Client: What is the starting design, and how does it sit? It is an antibody Fv against an HMA domain-containing protein from the Terrabacteria group.

Target: MMKKMIIQLGTLTCPSCMQKIENAVSQQKGVENVKVLFNASKVKADFQAEQTSPEVLQKVIEDLGYEVETVKVKELS

Starting Fv: VH: EVQLQQSGAELVKPGASVKLSCTASGFTVSEVRMHWVKQRPEQGLEWIGRIQALYGSTKYDPKFQGKATITADTSSNAAYLQLSSLTSEDTAVYFCARGFGRLDYWGQGTLVTVSS VL: DIVLTQSPASLAVSLGQRATISCRASESLLKSGVNLLHWYQQKPGQPPKLLIYRASNLQSGIPTRFSGSGSRTDFTLTINPVEADDVATYYCQQSLRTPWAFGGGTKLEIK

Predicted structure:
């Protein structure tokens, strides 16, 4: 079952941070369509609920040292 | 405006249980982690635990395991702290707060007094 | 468990002077280039208020006379110049690992 995770970060100030986040999240099993929106400071990713969870993906971002402000999960239509 | 509104003061007898509430406005409790912090009179701050309601996951300081139960209700946009088997050591102000690392918003605190 | 040791336990500072408060961690709080150490102010009868996050970042709405420095295990909160409104107890907090720890607090008074 595919779902979409949307994480609001604190303001990103480093364009290279986008690639670091995108690479780390994309390497997780069951994750597709990772987007890092620099101006909005958001991370969006599609994931297979059977292979991973939004808690795991959130931890990947937190372990890189980026500030998380909110986390949302939506059904993928 | 982000706010955390806590329930009123409690006067309870030893051995009883109490359930404290923390109602959020200006954000949805499922989007963040909600924490509970204890402060005994004229003493420091002790982290009790937290809940991430989106996942239903909790973490506790081991010294509060069995004493404290943290829950959340998305429909009422609130987090709860239940304290069981109360003793005089449980007399304190209990704060709720939100955050993933820094605790940027705090409730006003709820005084629980355990007295025979 | 991580232990945070604050010093001094209390200090008295004249208006207009500098106050320096120390927080020492029992292990490094540095993770992926970020120090997971935060500072709070608490006035009597009030909840704590966040001042500084991740060692050196000023929280929105906090005066620039508050600043934080340090890394790994040694951290400092500096108030310069001290004003009457700064009479409070100050706490450090780590968010590296649960259970989260607070320092024992530092009371600031005006001489």
């Amino acid at each position: 079952m595919m779902k979409k995770m949307i994480i609001q970060l604190g303001t990103l100030t480093c364009p290279s941070c986008m690639q670091k986040i995108e690479n780390a999240v994309s390497q997780q099993k069951g994750v597709e369509n990772v987007k890092v929106l620099f101006n909005a400071s958001k991370v969006k990713a599609d994931f297979q609920a059977e292979q991973t969870s939004p808690e795991v993906l959130q931890k990947v971002i937190e372990d890189l040292g980026y500030e998380v402000e909110t986390v949302k999960v939506k059904e993928l239509s | 405006e982000v706010q955390l509104q806590q329930s009123g003061a409690e006067l309870v007898k030893p051995g009883a249980s109490v359930k404290l509430s923390c109602t959020a406005s200006g954000f949805t409790v499922s989007e963040v982690r909600m924490h509970w912090v204890k402060q005994r009179p004229e003493q420091g701050l002790e982290w009790i635990g937290r809940i991430q309601a989106l996942y239903g996951s909790t973490k506790y300081d081991p010294k509060f395991q069995g004493k404290a139960t943290i829950t959340a209700d998305t429909s009422s946009n609130a987090a709860y702290l239940q304290l069981s088997s109360l003793t005089s050591e449980d007399t304190a102000v209990y704060f709720c707060a939100r955050g993933f690392g820094r605790l940027d918003y705090w409730g006003q605190g709820t005084l629980v007094t355990v007295s025979s | 468990d991580i232990v945070l040791t604050q010093s001094p336990a209390s200090l008295a500072v004249s208006l207009g002077q500098r106050a320096t408060i120390s927080c020492r961690a029992s292990e490094s709080l540095l993770k992926s280039g970020v120090n997971l150490l935060h500072w709070y102010q608490q006035k009597p009868g009030q909840p704590p208020k966040l001042l500084i996050y991740r060692a050196s970042n000023l929280q929105s709405g906090i005066p620039t006379r508050f600043s934080g420095s340090g890394s790994r295990t040694d951290f400092t909160l500096t108030i310069n110049p001290v004003e009457a409104d700064d009479v409070a107890t100050y706490y450090c907090q780590q968010s590296l690992r649960t259970p989260w720890a607070f320092g024992g607090g530092t009371k600031l008074e005006i001489k």

Consultant: All structures and binding outcomes here are computer predictions, not measurements. Numbering is sequential along each chain; antibody residues are marked heavy or light.

The Fv covers a target helix, loop and strand. Heavy Tyr55, Gln52 and Ser57 meet the helix around Pro54, Glu55 and Gln58, while heavy Glu31, Leu54 and Phe100 lie along the strand near Val71. Heavy Arg33, light Lys31, heavy Arg102 and light Arg54 pair with the target's acidic side chains.

Client: What about asparagine in place of heavy Tyr55, with phenylalanine in place of light Tyr53?

Consultant: This mutant is predicted to bind much worse. Heavy Tyr55 rests on the target's Pro54 and Glu55 and hydrogen-bonds to Gln58, whereas light Tyr53 only grazes Glu67. Losing the heavy ring is the likelier cause, though no reliable pose emerges.

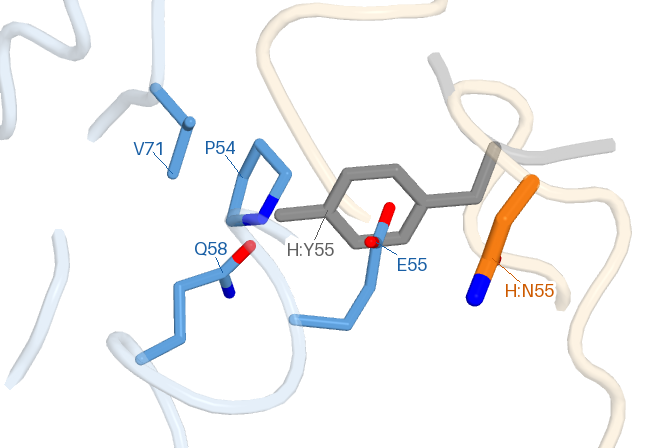
Asparagine in place of heavy Tyr55 near target Pro54, Glu55 and Gln58, with old side chains gray, new ones orange and the target blue. In every panel, a dashed line is a polar contact in that particular model; the discussion ignores those that don't recur across predictions.

Client: And lysine in place of heavy Arg33?

Consultant: That is expected to reduce affinity. Arginine forms a salt bridge with the target's Glu62. The mutant's pose is uncertain, but charge alone seems insufficient; arginine's reach and forked tip may matter.

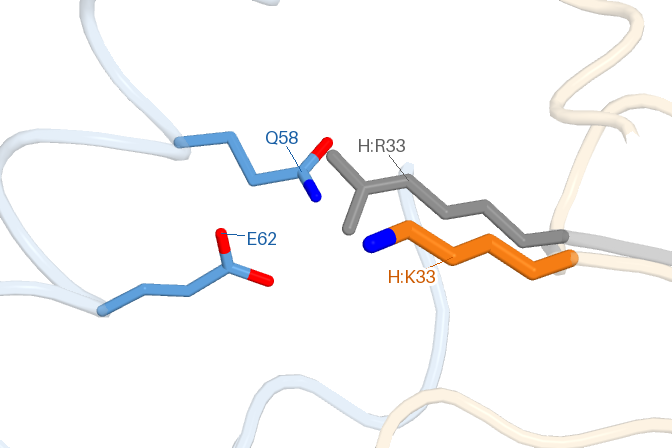
Lysine in place of heavy Arg33, near target Gln58 and Glu62.

Client: Suppose we put phenylalanine in place of heavy Leu54, glutamate in place of heavy Phe100, tyrosine in place of heavy Arg102 and isoleucine in place of light Tyr53?

Consultant: Predicted binding is far worse. Heavy Phe100 packs against the target's Val68 and Val71, and heavy Arg102 pairs with Glu67 and Glu69. Adding an acid and removing a base here plausibly causes repulsion, though no substitution is isolated.

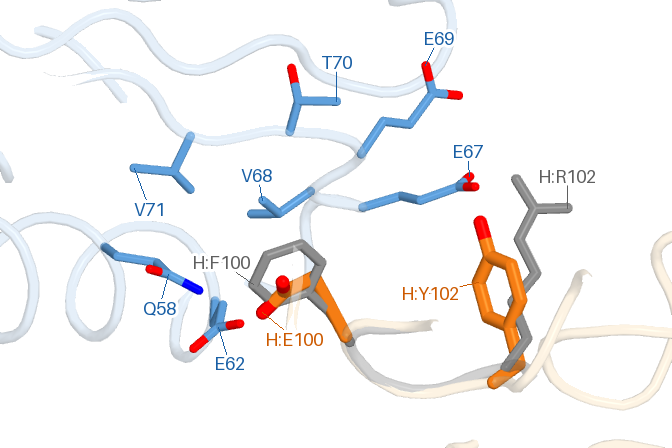
Glutamate in place of heavy Phe100 and tyrosine in place of heavy Arg102, overlaid on the parent pose near target Glu67 to Val71.

Client: Lysine in place of heavy Tyr55, on its own?

Consultant: It is expected to reduce affinity sharply, with no dependable placement. Despite the target's nearby Glu55, a flexible, charged chain apparently cannot replace a flat ring against Pro54.

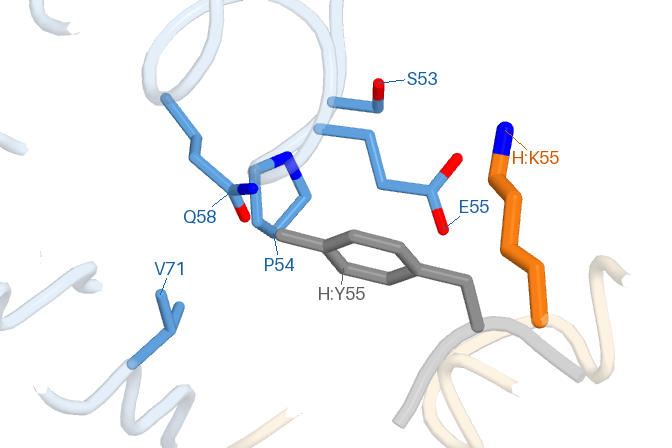
Lysine in place of heavy Tyr55, near target Pro54, Glu55 and Gln58.

Client: How about threonine in place of heavy Gln52?

Consultant: The mutant is predicted to bind much worse. Glutamine hydrogen-bonds to the target's Gln58, and threonine is probably too short to do so, although its pose is unresolved.

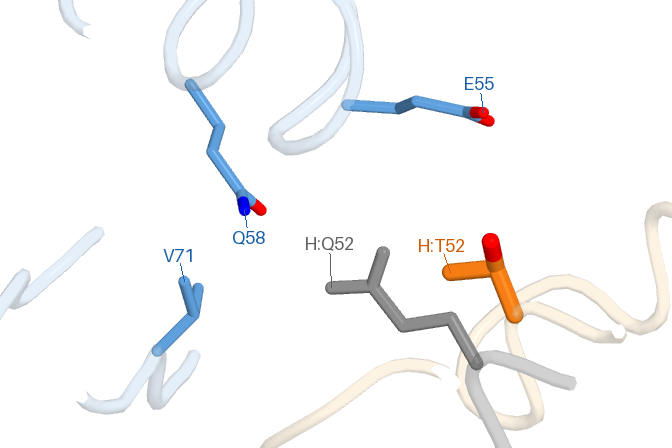
Threonine in place of heavy Gln52, near target Glu55 and Gln58.

Client: Take arginine in place of heavy Ser57, tyrosine in place of light Lys31, glutamine in place of light Val34 and serine in place of light Arg54.

Consultant: Expected affinity falls steeply. The light chain gives up the charges that pair with the target's Asp63 and Glu67, and heavy Ser57's hydrogen bond to Glu55 is at risk. Any of these could contribute.

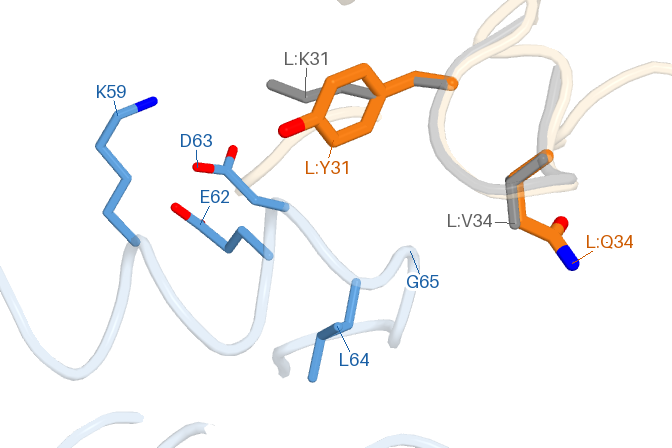
Tyrosine in place of light Lys31 and glutamine in place of light Val34, overlaid on the parent pose near target Asp63 and Gly65.

Client: What of glycine in place of heavy Ser30, tyrosine in place of heavy Phe100, alanine in place of light Ser32 and glycine in place of light Arg54?

Consultant: Together they are expected to reduce affinity greatly. Light Ser32 hydrogen-bonds to the backbone of the target's Asp63, and light Arg54 pairs with Glu67. Losing those side chains, or adding a hydroxyl near the target's valines, might explain it; no trustworthy pose is available.

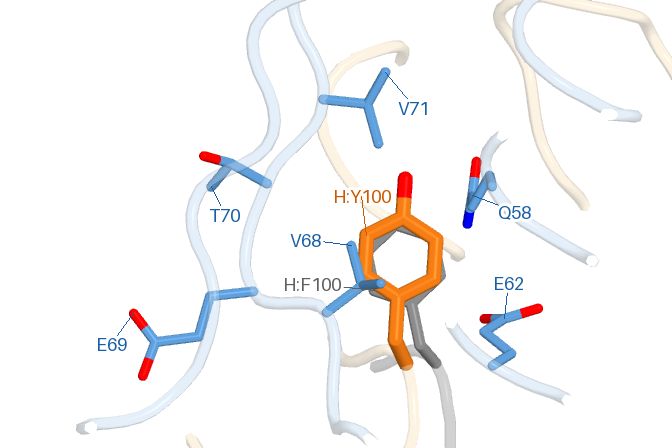
Tyrosine in place of heavy Phe100, near target Gln58, Val68 and Val71.

Client: Now threonine in place of heavy Glu31, with serine in place of heavy Asp104?

Consultant: This is predicted to bind better, and becomes the parent sequence. Threonine keeps the packing on the target's Thr70 and the backbone hydrogen bond with Val71, but loses the salt bridge to Lys72. Heavy position 104 has no steady contact either way. Shedding negative charge may suit this acidic surface, but neither substitution can take sole credit.

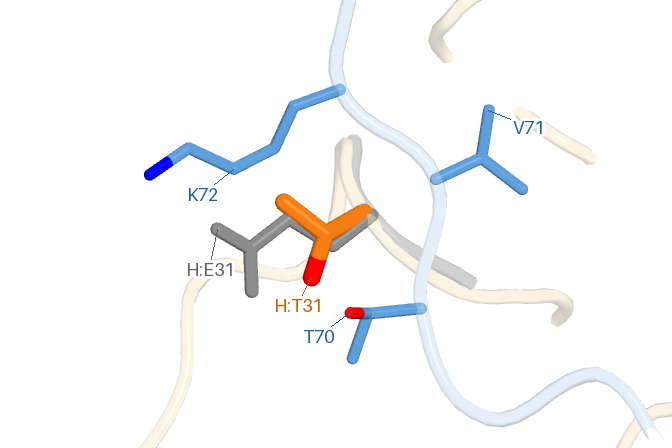
Threonine in place of heavy Glu31, near target Thr70, Val71 and Lys72.

Client: From there, asparagine in place of heavy Leu54, histidine in place of heavy Tyr55, arginine in place of light Lys31 and tryptophan in place of light Tyr53?

Consultant: Far worse binding is predicted, without a convincing pose. Heavy Leu54 covers the target's Val71 and Val73, so making both it and its neighbouring ring more polar may spoil hydrophobic packing. The light substitutions could contribute too.

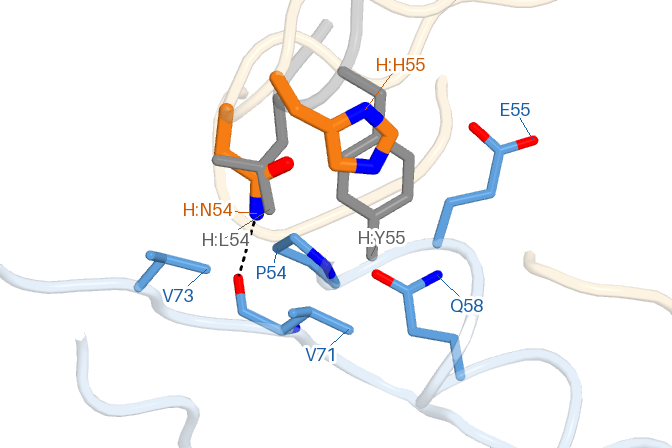
Histidine in place of heavy Tyr55 and asparagine in place of heavy Leu54, near target Pro54, Val71 and Val73.

Client: And methionine in place of heavy Val32, leucine in place of heavy Gln52, phenylalanine in place of light Lys31 and lysine in place of light Arg54?

Consultant: That combination is expected to reduce affinity markedly. Leucine cannot keep the hydrogen bond to the target's Gln58, nor phenylalanine the salt bridge to Asp63. Light Arg54's bond to the Gly65 backbone in this parent may also go.

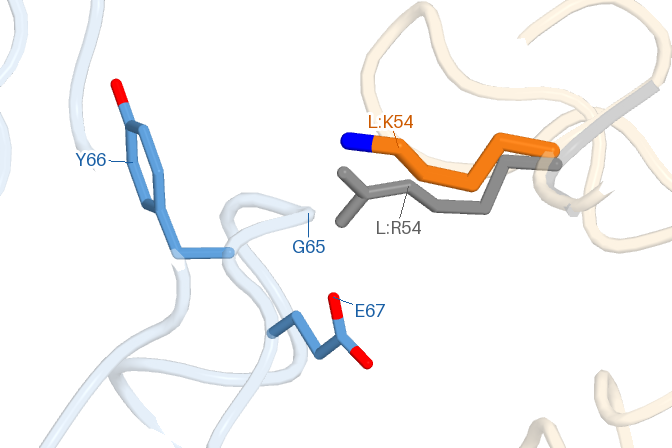
Lysine in place of light Arg54, overlaid on the parent pose near target Gly65 and Glu67.

Client: Tyrosine in place of heavy Arg33?

Consultant: It is predicted to bind much worse, and its position on the target is unclear. Tyrosine cannot form the salt bridge with the target's Glu62. Alongside the lysine result, this suggests both charge and shape count.

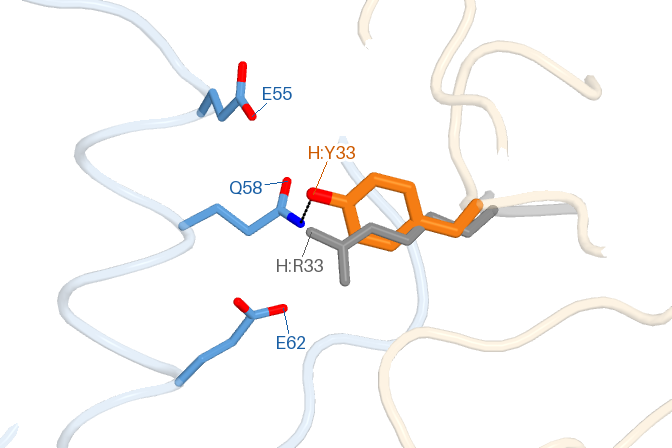
Tyrosine in place of heavy Arg33, near target Gln58 and Glu62.

Client: Phenylalanine in place of heavy Tyr55?

Consultant: This substitution is expected to enhance affinity, and is carried forward. The hydrogen bonds to the target's Gln58 and Pro54 backbone disappear, but the ring packs against Pro54, Glu55 and Gln58. Given the asparagine, lysine and histidine mutants, a nonpolar ring seems to be what matters.

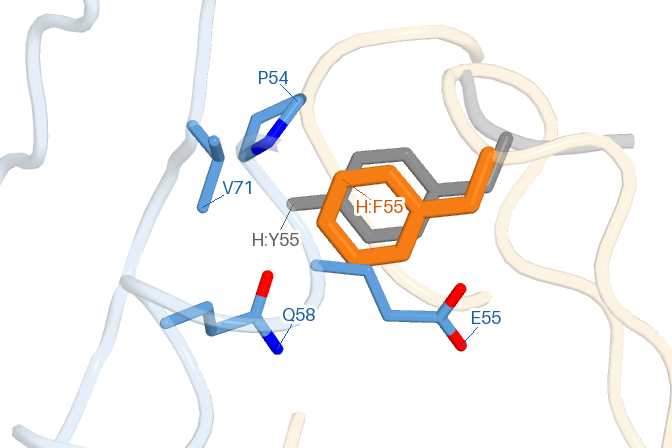
Phenylalanine in place of heavy Tyr55, near target Pro54, Glu55 and Gln58.

Client: What about lysine in place of heavy Arg102, with histidine in place of light Leu96?

Consultant: Predicted affinity is essentially unchanged, so the parent sequence stays. Lysine keeps the salt bridge to the target's Glu67, and light position 96 makes no lasting contact. Light Ser32 and Val34 gain packing on Leu64 and Gly65, without evident benefit.

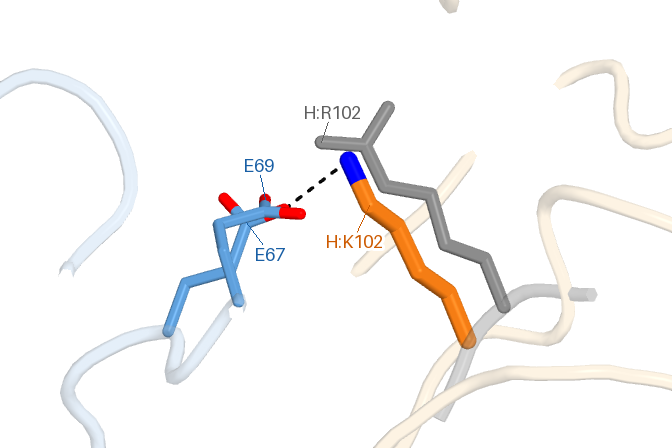
Lysine in place of heavy Arg102, near target Glu67 and Glu69.

Client: Tryptophan in place of heavy Phe100, and threonine in place of light Ser32?

Consultant: The mutant is predicted to bind far worse. Tryptophan adds hydrogen bonds to the backbone of the target's Val68 and Glu69 but loses Thr70, while threonine shifts a backbone hydrogen bond from Asp63 to Leu64. These contacts do not explain so large a drop.

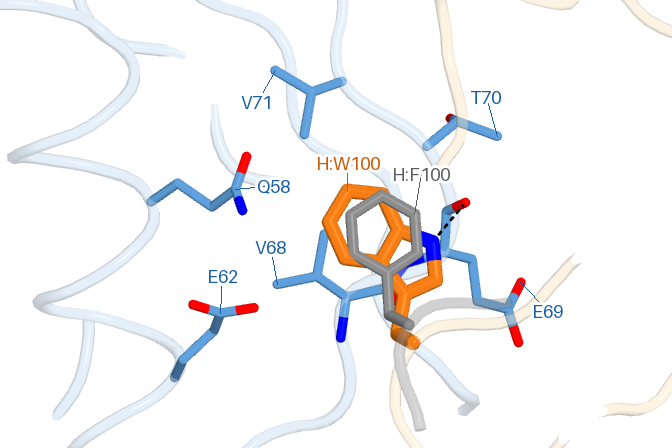
Tryptophan in place of heavy Phe100, near target Val68 to Val71.

Client: Glycine in place of heavy Gln52, plus tyrosine in place of light Arg54?

Consultant: A large loss of affinity is expected, with no settled pose. The side chains that bond to the target's Gln58 and Glu67 both go. The earlier threonine mutant suggests losing heavy Gln52 could suffice.

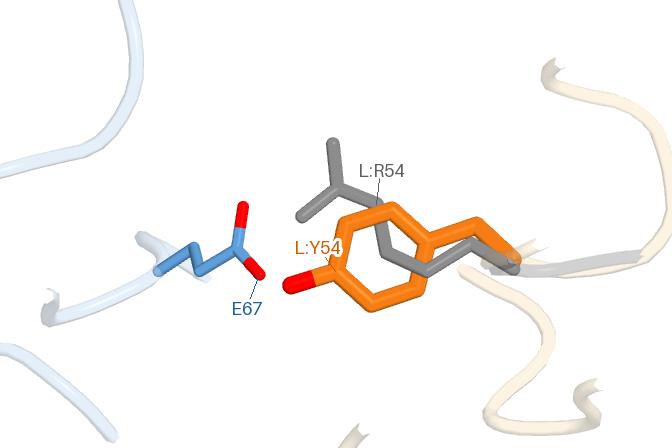
Tyrosine in place of light Arg54, overlaid on the parent pose near target Glu67.

Client: Consider aspartate in place of heavy Thr28, serine in place of heavy Gly101, lysine in place of heavy Arg102 and leucine in place of light Thr98.

Consultant: This is predicted to bind better, and becomes the parent sequence. Lysine preserves the salt bridge to the target's Glu67; the other positions have no steady contact before or after. Serine might stiffen the loop, but the contacts leave the gain unexplained.

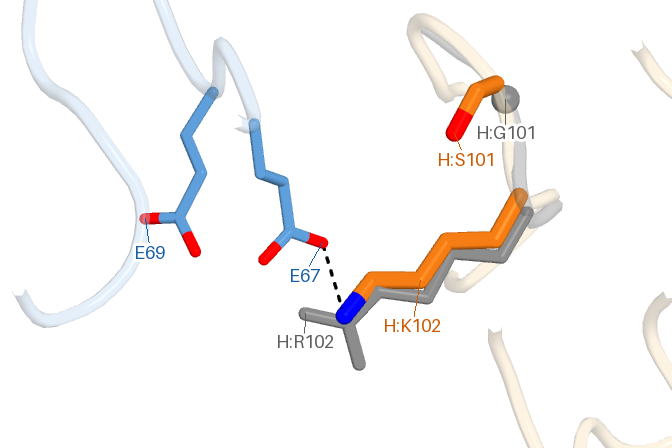
Lysine in place of heavy Arg102 and serine in place of heavy Gly101, near target Glu67 and Glu69.

Client: Histidine in place of heavy Phe100?

Consultant: That is expected to reduce affinity severely. Phenylalanine touches the target's Gln58 and the stretch from Val68 to Val71; histidine keeps only Val68, although heavy Ser101 gains a backbone hydrogen bond to Glu67. The smaller, polar ring probably fills this site poorly.

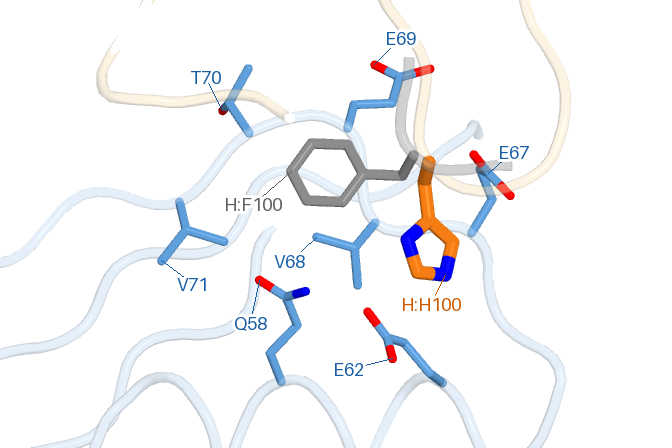
Histidine in place of heavy Phe100, near target Gln58 and Val68 to Val71.

Client: Which design comes out best?

Consultant: The one carrying heavy Asp28, Thr31, Phe55, Ser101, Lys102 and Ser104, with light Leu98. It is predicted to bind far better than the start, with moderate confidence in its interface.

Final Fv: VH: EVQLQQSGAELVKPGASVKLSCTASGFDVSTVRMHWVKQRPEQGLEWIGRIQALFGSTKYDPKFQGKATITADTSSNAAYLQLSSLTSEDTAVYFCARGFSKLSYWGQGTLVTVSS VL: DIVLTQSPASLAVSLGQRATISCRASESLLKSGVNLLHWYQQKPGQPPKLLIYRASNLQSGIPTRFSGSGSRTDFTLTINPVEADDVATYYCQQSLRLPWAFGGGTKLEIK

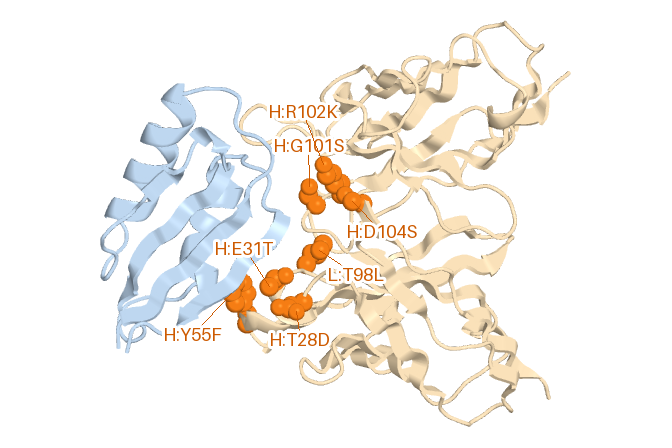
The final complex, with target pale blue, binder pale orange and side chains differing from the start as orange spheres.

Client: So what does this target want?

Consultant: The predictions favor nonpolar packing flanked by positive charges. They favor phenylalanine at heavy 55 against the target's Pro54 and at heavy 100 against Val68 to Val71, glutamine at heavy 52 for Gln58, and arginine at heavy 33 for Glu62. Either arginine or lysine serves at heavy 102 for Glu67, and threonine at heavy 31 keeps the backbone bond to Val71.

Heavy Leu54 and light Lys31, Ser32 and Arg54 look worth keeping, though they change only in combinations. Avoid polar or charged replacements for the two rings, shortening heavy Gln52, and stripping away the bases that face the target's acids.